# Fitting a nanobody to a bacterial PIN domain protein

How does a binder cover an oily patch without stranding the polar groups around it? This site on a bacterial PIN domain-containing protein sets phenylalanine, leucine and proline beside acidic side chains, a glutamine and the backbone of the N-terminus. Burying the nonpolar groups is generally favorable, but polar groups that lose their water need new partners.

Target sequence: MSQLLLDTHSFLWWLENDAALGERARAEIACAENPVFVSAASFWEIGTKRSPGKLEAPGDLQDVLSEDNFLGLPLQVAHAALAGVLPLHHRGPFDRMLVAQSMIEDLPLVTADRQLHVYDIPILDACS

Starting nanobody: EVQLLESGGGEVQPGGSLRLSCAASGFTVSDSFMHWYRQAPGKQREWVSTIVKDGNAGYASSVKGRFTISRDNAKNTLYLQMSSLRAEDTAVYYCAKVARGSSGYDSTYYWGQGTLVTVKP

Co-folded model of the target and the binder:
Amino acid sequence: MSQLLLDTHSFLWWLENDAALGERARAEIACAENPVFVSAASFWEIGTKRSPGKLEAPGDLQDVLSEDNFLGLPLQVAHAALAGVLPLHHRGPFDRMLVAQSMIEDLPLVTADRQLHVYDIPILDACS
Amino acid sequence: EVQLLESGGGEVQPGGSLRLSCAASGFTVSDSFMHWYRQAPGKQREWVSTIVKDGNAGYASSVKGRFTISRDNAKNTLYLQMSSLRAEDTAVYYCAKVARGSSGYDSTYYWGQGTLVTVKP
Repeated sequence: MSQLLLDTHSFLWWLENDAALGERARAEIACAENPVFVSAASFWEIGTKRSPGKLEAPGDLQDVLSEDNFLGLPLQVAHAALAGVLPLHHRGPFDRMLVAQSMIEDLPLVTADRQLHVYDIPILDACS
Repeated sequence: EVQLLESGGGEVQPGGSLRLSCAASGFTVSDSFMHWYRQAPGKQREWVSTIVKDGNAGYASSVKGRFTISRDNAKNTLYLQMSSLRAEDTAVYYCAKVARGSSGYDSTYYWGQGTLVTVKP
């Protein structure tokens, strides 16, 4: 039982019913015991990348949160401040923001990116 | 030591209202995500509502529009205002806060003792 934070790809895989999202991860996200969060940073990432065609996503993402009982997680100054000083490890600003939110808010991160383990946060493998 | 104490449960007719309270000690409620859960007899415990640190709130679809989570920081107390109650809302209601998970993604929760809400058929 956990309060889960989805990374951007895990959120999109859920929405698309994509097989890349593993059965265990899907079961945990669907579990009625687990509040599920999607960061404002993920909406920003999707908007930024969808406009130039780098990422395909549904057009009505805010309605999707309501339909799936997911909670939007706002960005706060503390999140941004920590994200700005995290070791880079060649991670982009969206990933570092999600890591900072995971650390500050005690949110296990659902991600397929094994390189995020370097930040010593609790991770649910999205492909498990 | 973190402690959570729920109160305000009782019997109510369909369409009625109740306000649940959760008195917290050992931490500040506004410094944590605070949750309400419920467990009906013979069923798995389910998430009802969450309030995050800045006051934004989310709800399970089964209660959205009927329940409101709130807090009083001066009293260090979490609330659940329940309206338009239905028979399927009959459950023991728990307030909860996540402690830190040990390894991997699993979390430990602090729980209150629960307060029973019964909506007569």

All structures and outcomes here are computed by a structure prediction model, and none has been tested experimentally. Residues are numbered sequentially along each chain, without an antibody numbering scheme. Each step makes one mutation in the parent, the best binder so far, and is judged against it. CDR1, CDR2 and CDR3 are the nanobody's variable loops.

1. Problem: What does G104H do in the binder's CDR3? Solution: The variant ranks lower, so the starting design remains the parent. Glycine and histidine both merely graze target Pro122. Elsewhere, binder Arg100 loses a hydrogen bond to the backbone of target Met103, though that need not be the cause. The loop may depend on the backbone freedom that glycine allows.

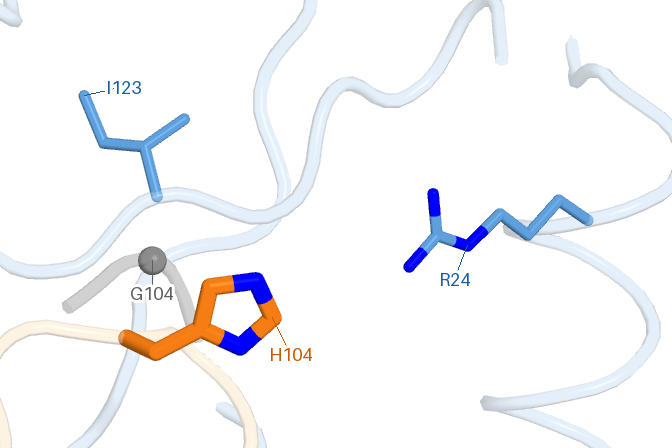
G104H near target Arg24 and Ile123, with the old side chain in gray, the new one in orange and target residues in blue. Here and below, any dashes link polar atoms that lie close in one sampled model; the text follows the consensus of the predictions, so the two can differ.

2. Problem: How does Y109I, also in CDR3, compare with the parent? Solution: It ranks far lower and is dropped. Binder Tyr109 lies against target Met1 and hydrogen-bonds to the backbone of target Gln3, whereas the variant has no reliable predicted placement. Isoleucine is hydrophobic but has neither a flat ring nor a side-chain hydrogen bond donor, and either could matter here.

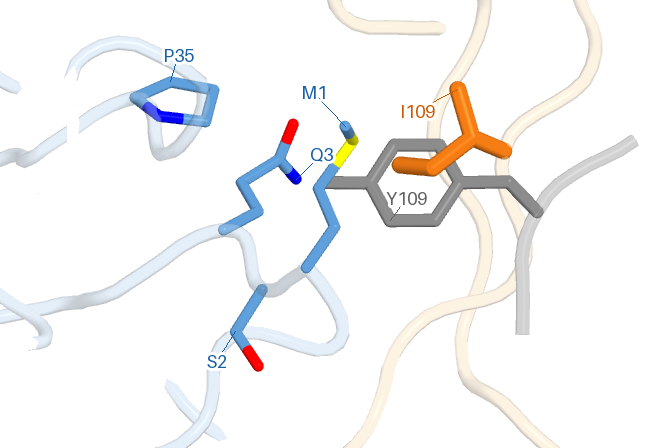
Y109I beside target Met1, Ser2, Gln3 and Pro35.

3. Problem: F33H exchanges one ring for another in CDR1. What follows? Solution: The design falls far below the parent. Binder Phe33 nestles among target Phe37, Leu73, Glu105 and Leu107, and with histidine the model cannot settle on a complex. A smaller, polar ring is probably a poor match for this mostly nonpolar patch, and phenylalanine stays.

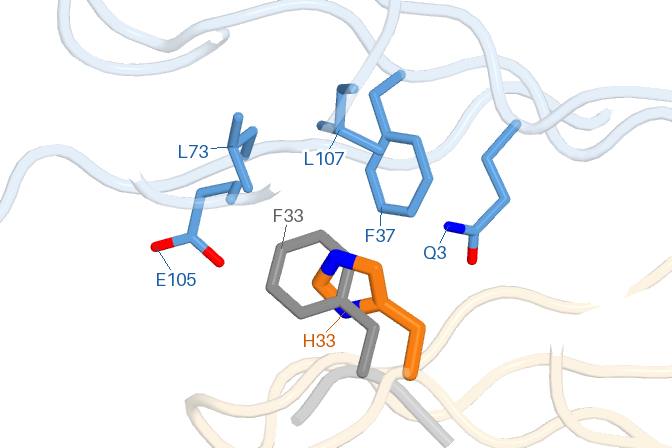
F33H with target Phe37, Leu73, Glu105 and Leu107.

4. Problem: Where does G104M, which gives CDR3 a flexible nonpolar side chain, rank? Solution: Far lower, so glycine is retained. The parent only brushes target Pro122 here, and the variant's docking is uncertain. Since histidine and methionine both lose ground despite their different chemistry, the loop's shape may be what suffers.

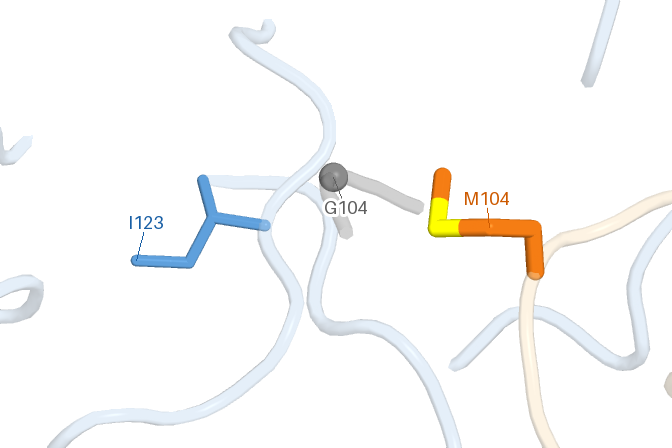
G104M near target Ile123.

5. Problem: What is the effect of H35F in CDR1? Solution: The ranking drops steeply, and the parent stands. Binder His35 hydrogen-bonds to target Gln3, while the variant yields no trustworthy pose. A phenyl ring cannot make that bond and would plausibly leave the glutamine's amide covered but unpaired.

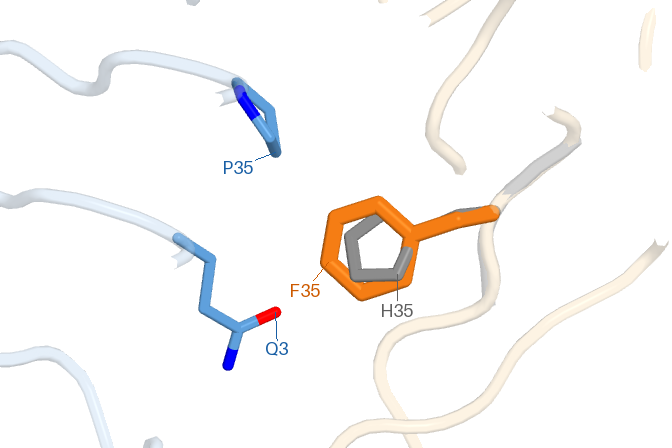
H35F alongside target Gln3 and Pro35.

6. Problem: How does Y109L fare in CDR3? Solution: It ranks far lower and is set aside. No dependable arrangement replaces the tyrosine's contacts with target Met1 and Gln3. Leucine branches differently from isoleucine yet fares similarly, which points to something both lack, such as the ring or its polar group.

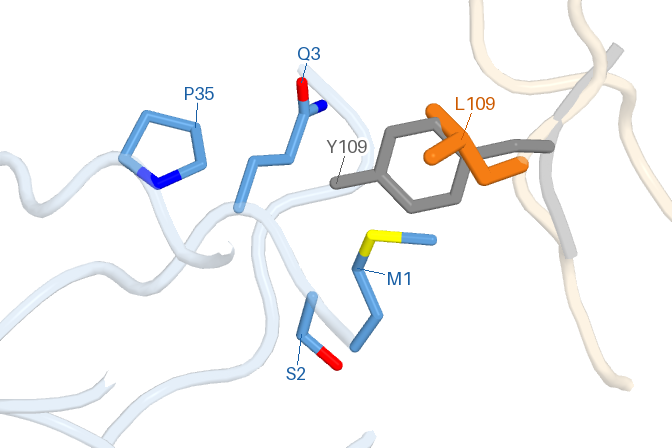
Y109L with target Met1, Ser2, Gln3 and Pro35.

7. Problem: G58Y adds an aromatic ring to CDR2. How does the design respond? Solution: It lands far below the parent, which is kept. Binder Gly58 makes only glancing contact with target Leu71, and with tyrosine the binder cannot be placed with confidence. There may be no room for a side chain, or the backbone may need glycine.

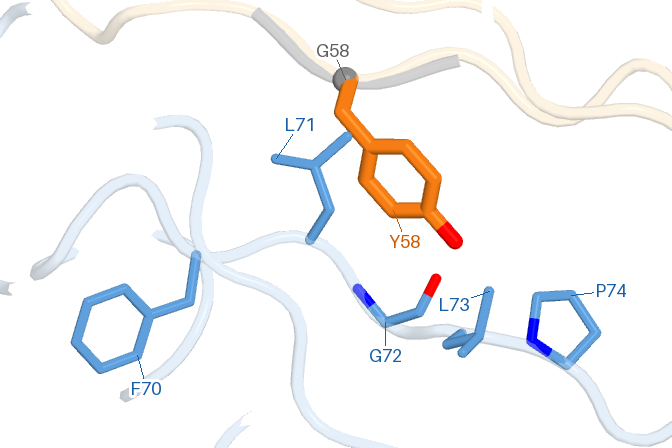
G58Y near the target stretch from Phe70 to Pro74.

8. Problem: What comes of F33Y, which adds one hydroxyl to CDR1? Solution: The variant ranks lower and is not adopted. The binder takes a different pose, in which Tyr33 leaves the patch around target Phe37 for target Pro87, Met103, Tyr119 and Asp120, and its backbone hydrogen-bonds to that aspartate. The original patch may accommodate a hydroxyl poorly. These new contacts come at the price of the old ones.

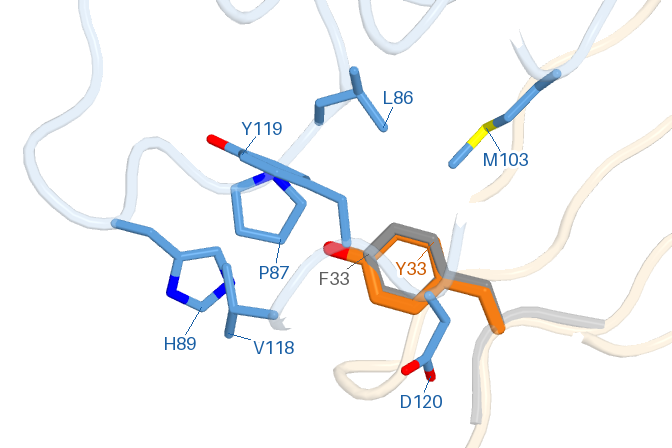
F33Y with target Pro87, Met103, Tyr119 and Asp120.

9. Problem: And F33W, with a larger ring at that CDR1 position? Solution: This ranks far lower, leaving Phe33 in the binder. Its packing among target Phe37, Leu73, Glu105 and Leu107 gives way to an uncertain complex. Taken with histidine and tyrosine, the result suggests that the patch selects for both the size and the nonpolar character of phenylalanine.

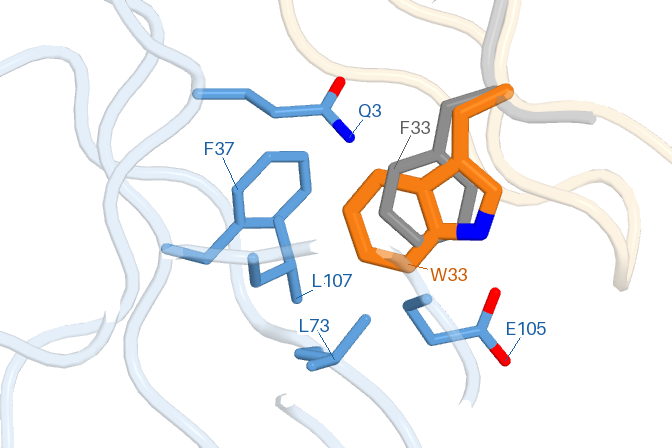
F33W among target Phe37, Leu73, Glu105 and Leu107.

10. Problem: Y105R puts a positive charge in CDR3. What is the result? Solution: A far lower rank, and no change of parent. Binder Tyr105 rests on target Arg24, Pro108 and Leu124, hydrogen-bonding to Arg24 and, through its own backbone, to target Ser2. The variant has no convincing placement. Arginine gives up the ring and may also be repelled by target Arg24.

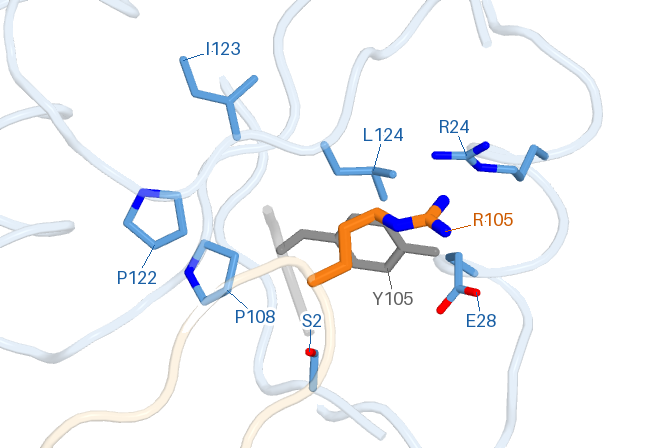
Y105R near target Ser2, Arg24, Pro108 and Leu124.

11. Problem: How does G58F in CDR2 compare? Solution: It ranks far below the parent and is discarded. Glycine's faint contact with target Leu71 is replaced by no well-defined interface. Phenylalanine is tyrosine without the hydroxyl, so that group alone is unlikely to explain step 7.

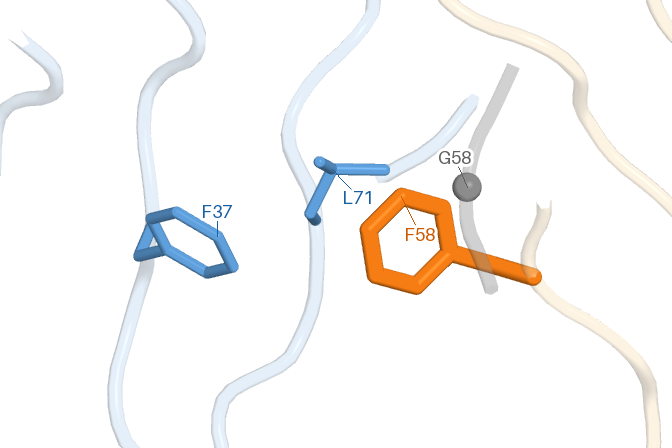
G58F beside target Phe37 and Leu71.

12. Problem: What does Y109W do in CDR3? Solution: It ranks higher and becomes the parent. Tyrosine lay against target Met1 and bonded to the backbone of Gln3; tryptophan covers target Met1, Ser2 and Pro35 and bonds to the backbone of Met1. A broad ring carrying a donor seems to suit this spot, supplying what isoleucine and leucine lack. Binder His35 also gains contact with target Pro35, and binder Arg45 forms a salt bridge with target Glu33. The bond from binder Arg100 to target Met103 disappears, as in step 1, so losing it does not by itself dictate a lower rank.

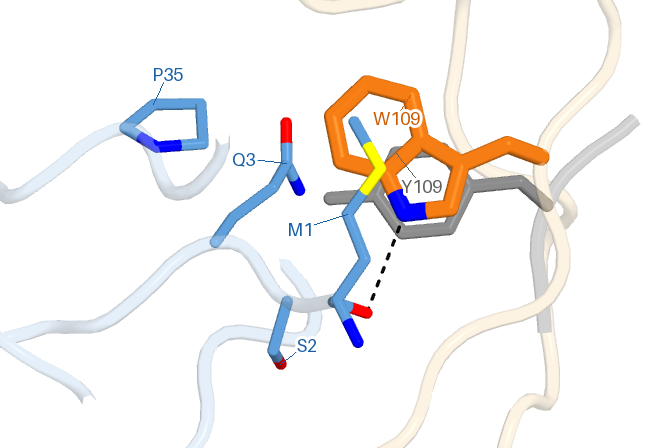
Y109W beside target Met1, Ser2, Gln3 and Pro35.

13. Problem: D106T removes a negative charge from the binder's CDR3. Where does it rank? Solution: Far lower, so the Y109W parent continues. Binder Asp106 hydrogen-bonds to the backbone of target Met1, and with threonine no reliable complex emerges. The neutral, branched side chain may fail to reproduce the carboxylate's interactions or may alter the loop's shape.

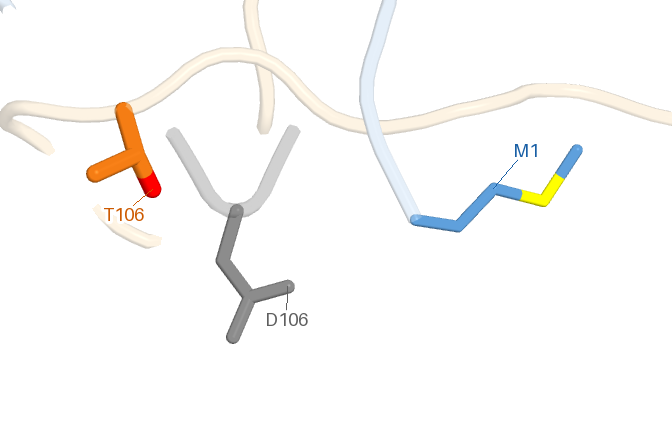
D106T near target Met1.

14. Problem: V52I lengthens a CDR2 side chain by one carbon. What follows? Solution: The design ranks far higher, and the parent now carries both V52I and Y109W. Valine contacts target Phe37, while isoleucine keeps that contact and reaches target Pro74, probably filling the nonpolar surface more fully. Binder Lys64 gains hydrogen bonds to target Asn69 and the backbone of target Ser66. Meanwhile binder Trp47 loses contact with target Asn69, and binder Asn56 loses its packing against target Pro74 and its bond to the backbone of target Gly72. The gain may therefore reflect a wider adjustment as well.

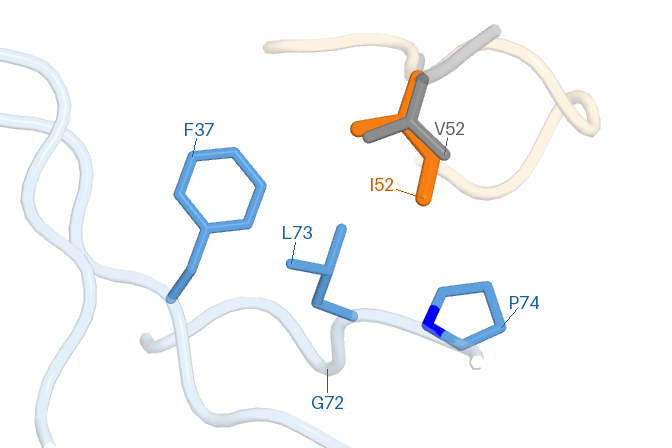
V52I with target Phe37, Gly72, Leu73 and Pro74.

15. Problem: What is the effect of D106I in the binder's CDR3? Solution: The rank falls sharply, and aspartate stays. In this background neither residue keeps a lasting contact with the target, so local contacts do not explain the result. Binder Lys64 loses its bonds to target Ser66 and Asn69, while binder Gln44 gains contact with target Glu33. Together with D106T, this hints that aspartate acts indirectly, perhaps by organizing CDR3.

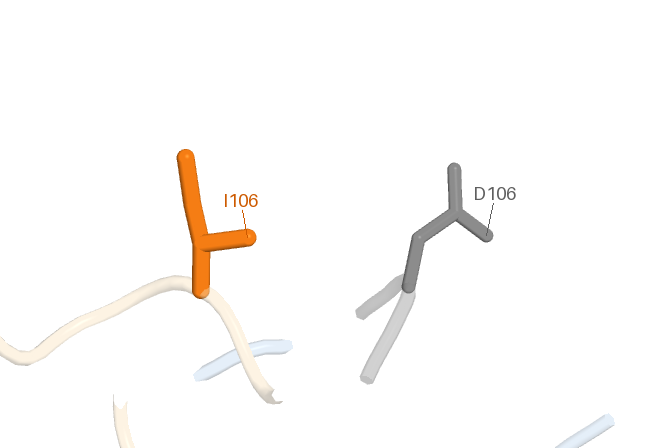
D106I, with no target residue near enough to be drawn.

16. Problem: G58A adds a methyl group to CDR2. How does it fare? Solution: It ranks far lower and is not kept. Glycine skims target Leu71, but even alanine leaves the binder's position in doubt. Aromatic bulk is thus unlikely to be the whole difficulty at this position; very tight spacing or a backbone conformation peculiar to glycine would fit better.

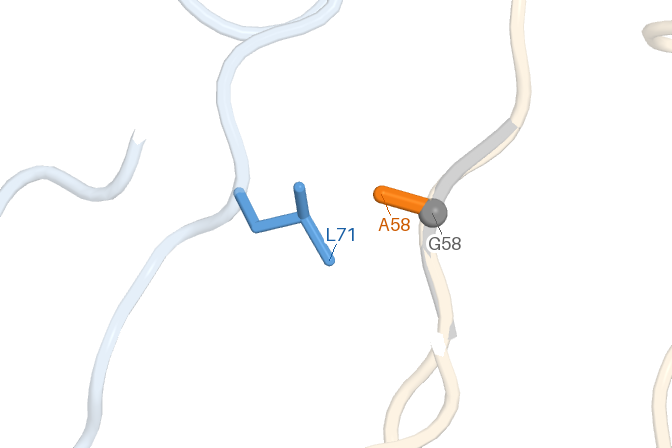
G58A beside target Leu71.

17. Problem: What comes of R100Y in CDR3? Solution: The variant sits far below the parent, so arginine remains. Binder Arg100 lies against target Asp106 and forms a salt bridge with it, whereas tyrosine gives no credible docking. Losing the positive partner for this acidic residue is a likely cost.

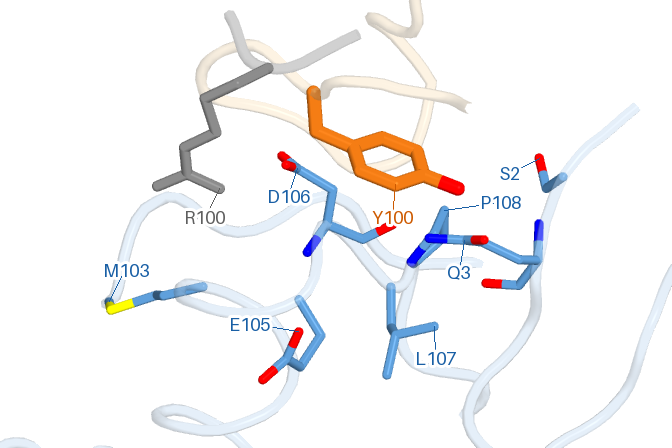
R100Y near target Met103, Glu105, Asp106 and Leu107.

18. Problem: How does G58V, a branched side chain in CDR2, compare? Solution: It ranks far lower, and the parent is unchanged. Valine might seem a natural partner for target Leu71, which glycine scarcely reaches, but the model finds no secure pose. As with alanine, phenylalanine and tyrosine, simply having a side chain appears to be the trouble.

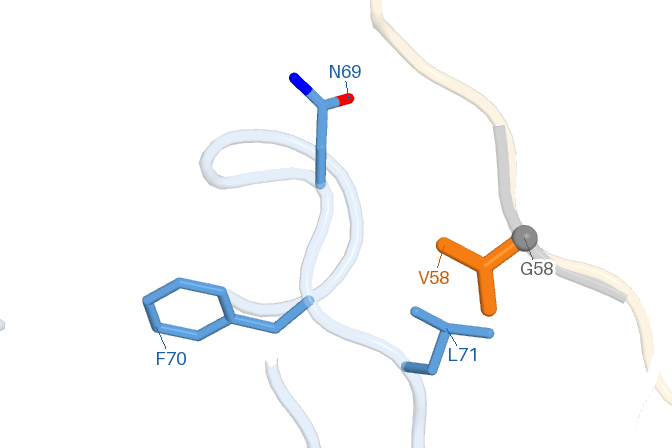
G58V with target Asn69, Phe70 and Leu71.

The best design overall carries V52I and Y109W. It ranks far higher than the starting nanobody, and its interface is predicted with confidence.

Final sequence: EVQLLESGGGEVQPGGSLRLSCAASGFTVSDSFMHWYRQAPGKQREWVSTIIKDGNAGYASSVKGRFTISRDNAKNTLYLQMSSLRAEDTAVYYCAKVARGSSGYDSTWYWGQGTLVTVKP

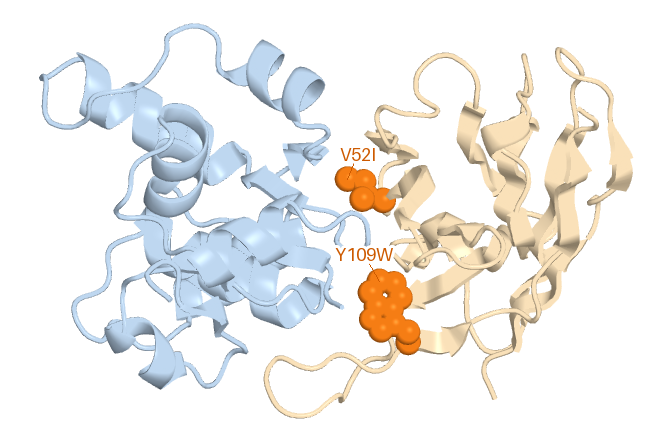
The whole final complex, with the target in pale blue, the binder in pale orange and the side chains changed by V52I and Y109W as orange spheres.

What does this target want from a binder? On its nonpolar patch, the predictions favor closely fitted hydrophobic side chains: binder Phe33 among target Phe37, Leu73 and Leu107, and binder Ile52 across target Phe37 and Pro74. At the target's N-terminus they favor a large aromatic at binder position 109, with tryptophan the best of those tried. In the final model it covers target Met1 and Ser2 without the hydrogen bond seen earlier, so its ring may matter most. Binder Tyr37 and Trp111 also contact target Met1, and binder Trp47 and Thr50 cover target Leu71, although no step tests these positions.

For the polar groups, the predictions favor matched partners: binder His35 hydrogen-bonding to target Gln3, and the positive binder Arg100 facing target Asp106. The untested binder Lys53 and Lys64 follow the same pattern, the first pairing with target Glu105 and the second with target Ser66 and Asn69.

The binder changes that the predictions disfavor are polar or larger rings at 33, aliphatic side chains at 109, phenylalanine at 35, tyrosine at 100 and arginine at 105. They also favor keeping binder Gly58, Gly104 and Asp106, since a residue that makes little contact with the target is not necessarily free to change.